Scientist: A lone phenylalanine sits on a strand at the binding site of our target, a DUF3850 domain-containing protein from Flavobacterium.

The target sequence is: MKHELKIYPEHYRNVLLGLKKVEVRLNNRNYQENDLLLLNEYDPNKQKYTGGQVIRKVDFIIKDVAGLAHNYVVLQISKPL

The starting minibinder, 70 residues long, is: MSPAEAYRRALRQGREPSRRTKRALAREILREFRARGKPLTAEALAAFDGQLLNALAEVLREEQERRRRS

Co-folded model of the target and the binder:
């Protein structure tokens, strides 16, 4: 399954560089292990997608833990290949 | 030295903080959020850098796995 998601420039850069290996998201997409995240860079100040895109795979889904907001998940992600 | 100080010191020196330091800081943040009743959302965590978020995820995953085993 593929999910197209908006990501702000600072987080986009960190994911692209391999420094950020997680995504914290409201689970309105029913994320599953091995799903693909198509992270599209979106500049909120210009209200435009920049054209940057990075693809990651969901390796593990953290949910139902103390402190995590209702219906939120923490996704551990990696390069698909 | 506190985990936050160790974390900042490593970054000032151009070094990656140790895994132990990152995880210790992540636990402190979780404790603070939980004590104050602040939910972990994307917005609440937006200010944390990726390395710290990586460690936070590790800590939370371990908690989830422990609960499933008990």
């Amino acid at each position: 399954m593929k999910h197209e998601l908006k990501i702000y420039p600072e987080h986009y850069r960190n994911v692209l560089l391999g420094l950020k290996k997680v995504e914290v998201r409201l689970n309105n997409r029913n994320y599953q292990e091995n799903d693909l995240l198509l992270l599209n860079e979106y500049d909120p100040n210009k209200q435009k997608y920049t054209g940057g895109q990075v693809i990651r795979k969901v390796d593990f889904i953290i949910k139902d833990v103390a402190g995590l907001a209702h219906n939120y998940v923490v996704l551990q992600i990696s390069k698909p290949l | 030295m506190s985990p936050a100080e160790a974390y900042r010191r490593a970054l000032r020196q151009g070094r990656e903080p140790s895994r132990r330091t990152k995880r210790a800081l992540a636990r402190e943040i979780l404790r603070e959020f939980r004590a104050r009743g602040k939910p972990l959302t994307a917005e609440a965590l937006a200010a944390f850098d990726g390395q710290l978020l990586n460690a936070l995820a590790e800590v939370l995953r371990e908690e989830q796995e422990r609960r499933r085993r008990s």

How do they meet?

Colleague: Every structure and binding effect here is computed, and none is measured. The binder's fourth helix lies across the target's strands, reaching that phenylalanine, F60, while a binder loop follows the target's loop from G67 to A69.

Scientist: Take A46S, in the binder's third helix. The alanine only grazes the target's H11. What does serine do?

Colleague: Predicted binding is essentially unchanged, so the starting design remains the running best. Serine also just brushes H11, and its hydroxyl seems to add nothing useful.

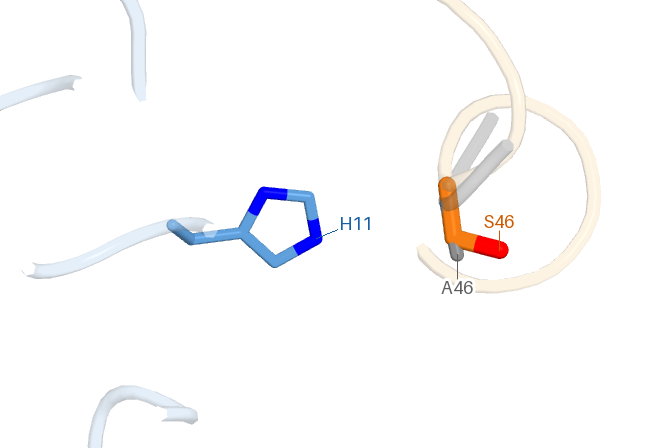
A46S beside the target's H11, with the old side chain gray, the new one orange and the target residue blue. Here and below, any dashes link polar atoms that lie close in one sampled model; the discussion ignores those that don't recur across predictions.

Scientist: In the second helix, R34 rests against the target's A66 and hydrogen-bonds to its backbone. What about R34E?

Colleague: That mutant is predicted to bind more weakly. Glutamate only skims the target's A66 and G67, and the hydrogen bond is gone, probably because a shorter, acidic side chain cannot replace arginine as a donor.

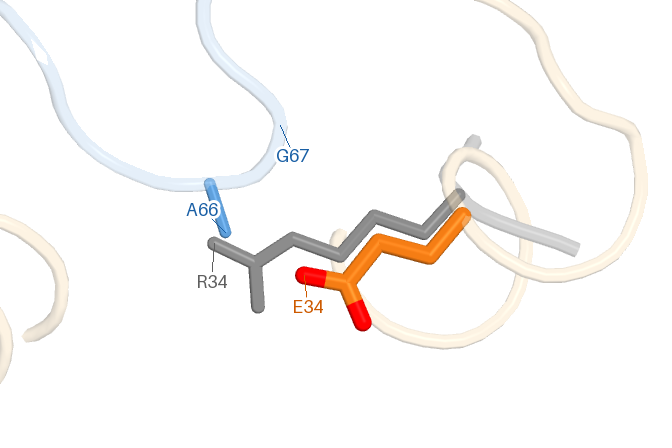
R34E with the target's A66 and G67.

Scientist: E32, on the same helix, has no lasting contact with the target. How does E32G fare?

Colleague: Predicted binding is improved, and this becomes the running best. Glycine has no lasting contact either, so the contacts do not explain the gain.

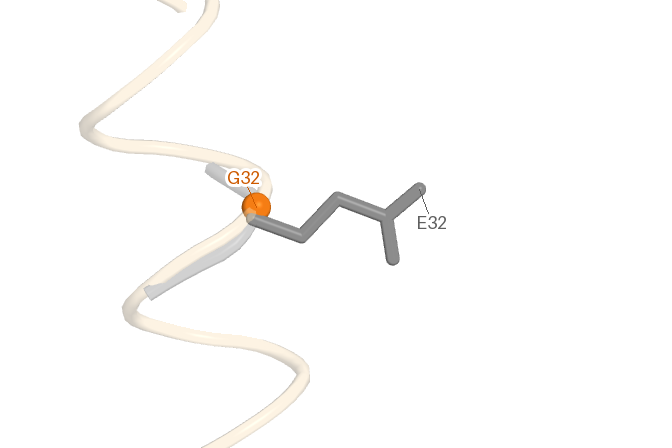
E32G, with no target residue near enough to draw.

Scientist: F48 sits in a binder loop, also without a steady partner on the target. What happens with F48S?

Colleague: It reduces predicted binding. Serine finds no partner, and elsewhere the binder's T41 and Q64 lose their packing against the target's Y72 and V65, respectively. The aromatic ring may help hold the binder in shape.

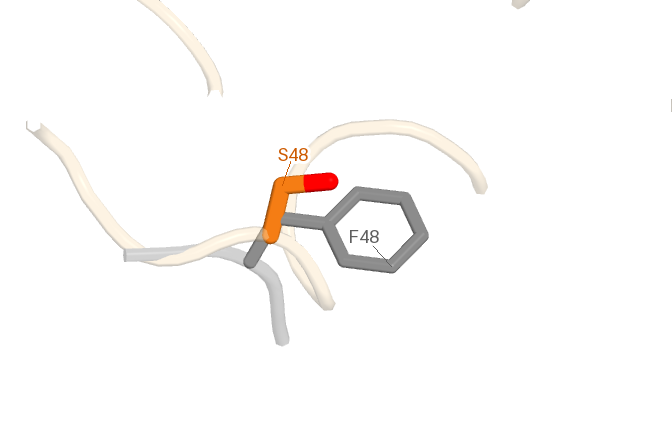
F48S, with no target residue within drawing distance.

Scientist: In the fourth helix, N54 hydrogen-bonds to the backbone of the target's L19 and K21 and leans on K21. And N54V?

Colleague: This mutant is predicted to bind far more weakly, and it cannot be placed reliably on the target. Valine has no amide to make those bonds, which is a likely cause.

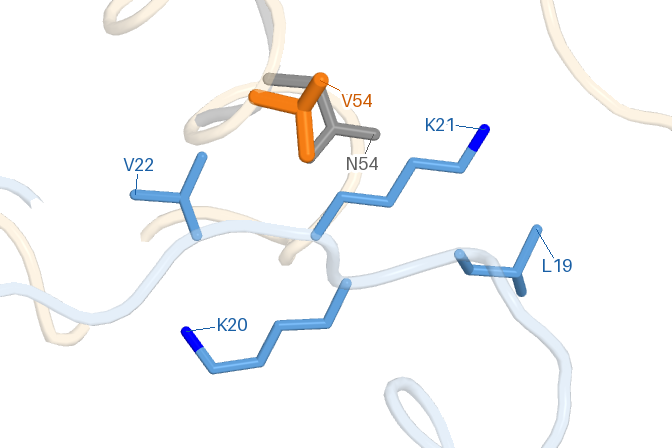
N54V with the target's L19, K20, K21 and V22.

Scientist: Further along, R61 lies against the target's F60 and I62 and hydrogen-bonds to its Q76. What does R61M give?

Colleague: Weaker predicted binding. Methionine still covers F60 and I62 but drops the bond to Q76, which probably matters. Contacts shift elsewhere too, including a new salt bridge from the binder's R68 to the target's D64, without making up the loss.

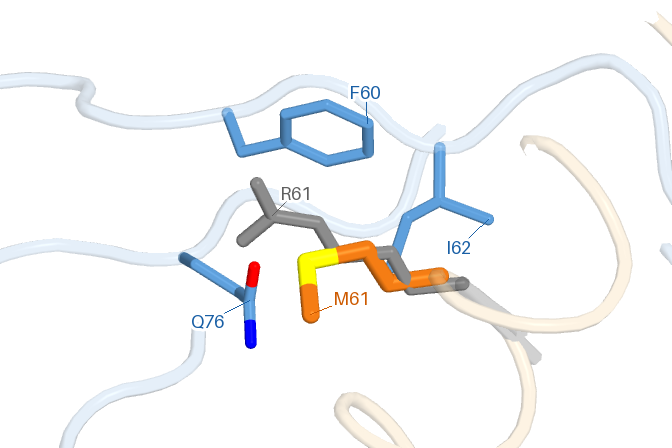
R61M with the target's F60, I62 and Q76.

Scientist: L53, also in the fourth helix, makes only glancing contact with the target's K20 and V22. How about L53A?

Colleague: Predicted binding is greatly reduced. Alanine just grazes V22, and the binder's T41 and Q64 no longer rest on the target's Y72 and V65. I infer that leucine's bulk helps seat the binder, even with so little direct contact.

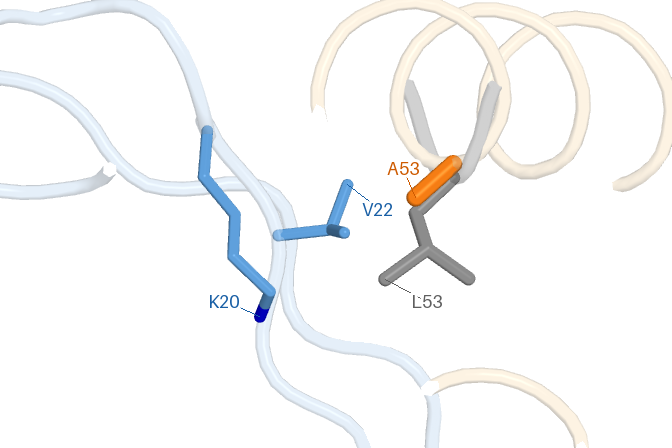
L53A with the target's K20 and V22.

Scientist: Back at R61, with its contacts to the target's F60, I62 and Q76, what does R61G do?

Colleague: The mutant is predicted to bind more weakly than the running best. Glycine hardly reaches F60 and I62, although the backbone of the binder's A57 picks up a hydrogen bond to Q76. Losing arginine's packing and polar tip is a plausible cause, and glycine may also loosen the helix.

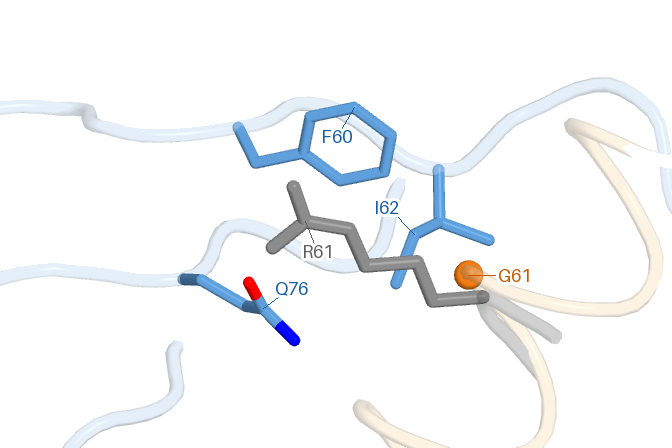
R61G with the target's F60, I62 and Q76.

Scientist: And L53K, replacing the leucine that brushes the target's K20 and V22?

Colleague: Predicted binding falls sharply, and no dependable bound arrangement emerges. A positive charge may be poorly tolerated in a leucine's place, especially near the target's K20.

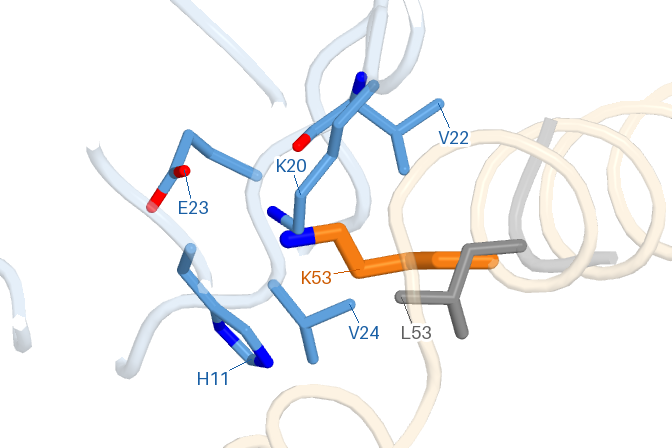
L53K laid onto the earlier design's pose, with the target's H11, K20, V22, E23 and V24.

Scientist: The binder's loop residue L40 makes backbone-to-backbone hydrogen bonds with the target's G67 and A69, and nestles against G67 and L68. What comes of L40Y?

Colleague: It is predicted to bind much more weakly. Yet tyrosine keeps those contacts and adds a hydrogen bond to the backbone of the target's A66, while the binder's Q64 comes away from the target's V65. That hardly explains so large a drop; perhaps the ring fits with strain.

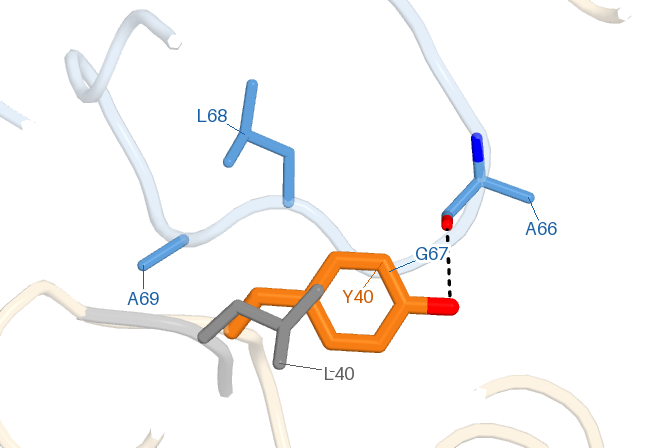
L40Y with the target's A66, G67, L68 and A69.

Scientist: In the running best, A57 of the fourth helix sits against the target's Q76. What about A57I?

Colleague: Predicted binding is much reduced, with no trustworthy placement of the binder. The helix probably lies too close to the target here to admit a larger, branched side chain.

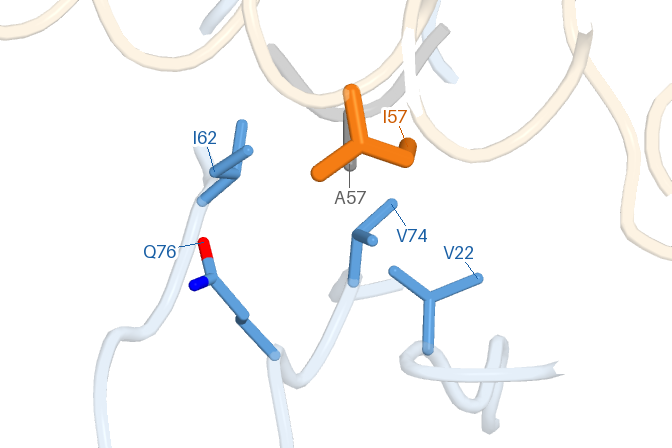
A57I with the target's V22, I62, V74 and Q76.

Scientist: The backbone of A46 hydrogen-bonds to the target's H11 in the running best. How does A46L compare?

Colleague: It is predicted to bind more weakly. Leucine presses against H11 in place of that bond. The binder's A42 trades the target's V24 for Y72, which the binder's T41 lets go, suggesting that the extra bulk nudges the third helix.

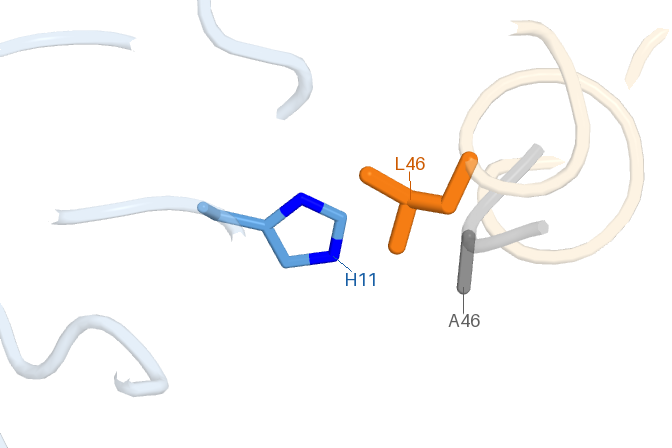
A46L with the target's H11.

Scientist: What does L53R do, where leucine lightly touches the target's K20 and V22?

Colleague: Far weaker binding is predicted, and the binder's position is uncertain. Taken with alanine and lysine, arginine suggests that this position needs both bulk and nonpolar character.

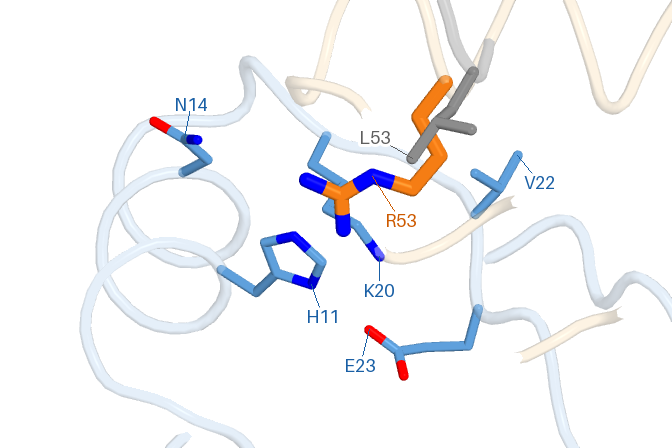
L53R laid onto the earlier design's pose, with the target's H11, N14, K20, V22 and E23.

Scientist: G50, at the beginning of the fourth helix, scarcely meets the target's L19 and K20. And G50P?

Colleague: This mutant is predicted to bind more tightly, so G50P joins E32G in the running best. Proline fits against the target's N14, L19 and K20. Farther off, the binder's Q64 gives up packing on the target's V65 and gains packing and a backbone hydrogen bond at D64. Proline is often comfortable at the start of a helix, and here it probably adds contact surface while stiffening the backbone.

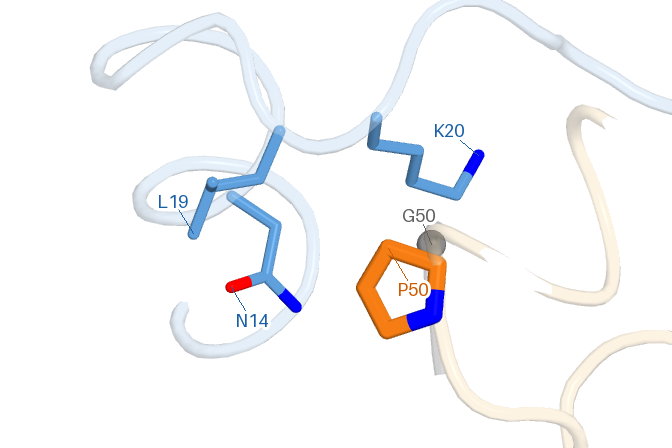
G50P with the target's N14, L19 and K20.

Scientist: Returning to the loop residue F48, which has no persistent target contact, what does F48Y bring?

Colleague: Predicted binding is improved, and the substitution is carried into the running best. Tyrosine has no persistent contact either. The binder's A57 gains packing against the target's Q76, while its A42 and L53 lose theirs against Y72 and V22. Given the serine result, an aromatic ring seems useful here, but the contacts leave the hydroxyl's benefit unexplained.

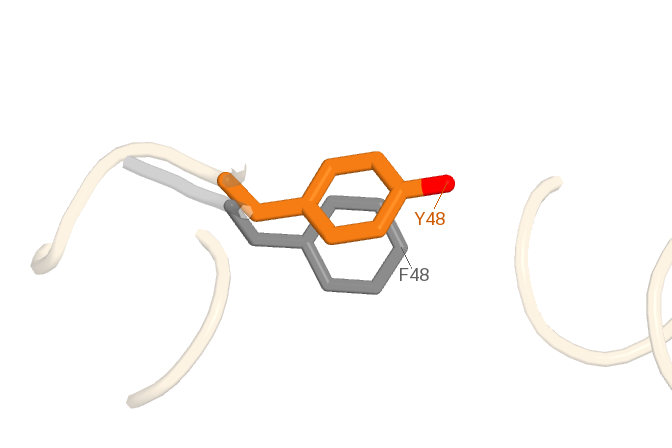
F48Y, with no target residue close enough to show.

Scientist: R61 still lies on the target's F60 and I62 and bonds to Q76. What happens with R61V?

Colleague: Predicted binding drops steeply. Valine packs against F60, I62 and Q76 but makes no hydrogen bond, and the binder's A57 loses its hold on Q76. Methionine, glycine and valine all lack arginine's polar tip, a likely shared cost, and valine's branching may also suit the helix poorly.

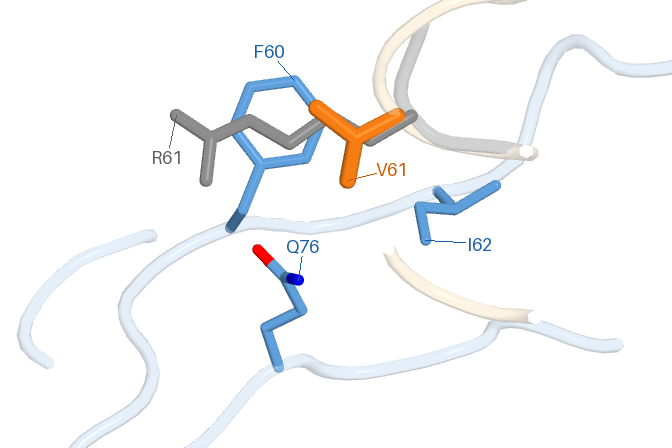
R61V with the target's F60, I62 and Q76.

Scientist: And N54W, replacing the asparagine that bonds to the target's backbone at L19 and K21?

Colleague: The mutant is predicted to bind far more weakly. Tryptophan spreads over the target's K21, V22 and Q76, but the backbone bonds disappear. As with valine, nonpolar surface appears to be no substitute for a well-placed amide.

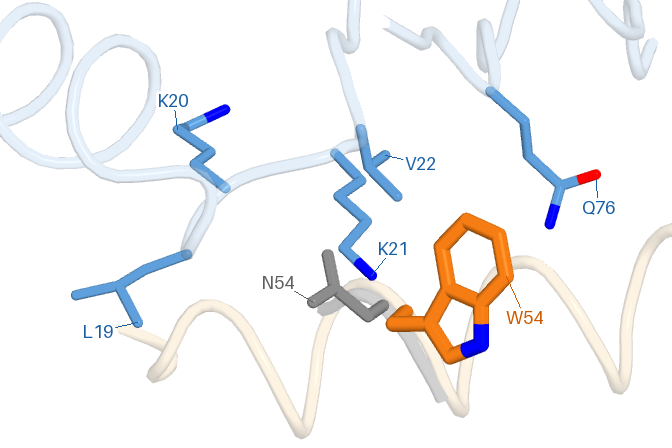
N54W with the target's L19, K20, K21, V22 and Q76.

Scientist: Which design comes out best overall?

Colleague: The one carrying E32G, G50P and F48Y. It is predicted to bind far more tightly than the starting design, and its interface is modelled with confidence.

Its sequence is: MSPAEAYRRALRQGREPSRRTKRALAREILRGFRARGKPLTAEALAAYDPQLLNALAEVLREEQERRRRS

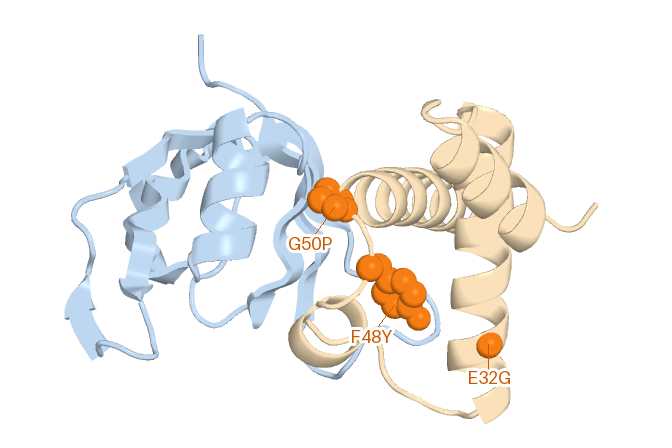
The whole final complex, with the target pale blue, the binder pale orange and the substitutions E32G, F48Y and G50P as orange spheres.

Scientist: So what does this target want from a binder?

Colleague: The predictions favor polar side chains that reach the target's exposed backbone: the binder's N54 at L19 and K21, and its R34 at A66. They also favor arginine at binder position 61, long enough to lie over the target's F60 and I62 while bonding to Q76. The binder's L60, Q64, R67 and R68 extend the modelled interface along the target's I61 to V65, though no substitution tests them.

For fit, they favor leucine at binder positions 40 and 53, small residues at 46 and 57, and proline at 50 against the target's N14, L19 and K20. Away from direct contact, they prefer tyrosine at 48 and glycine at 32.

The changes to avoid in the binder, by these predictions, are trading the hydrogen bonds of 54 or 61 for packing alone, reversing the charge at 34, shrinking 53 or making it positive, and adding much bulk at 40, 46 or 57.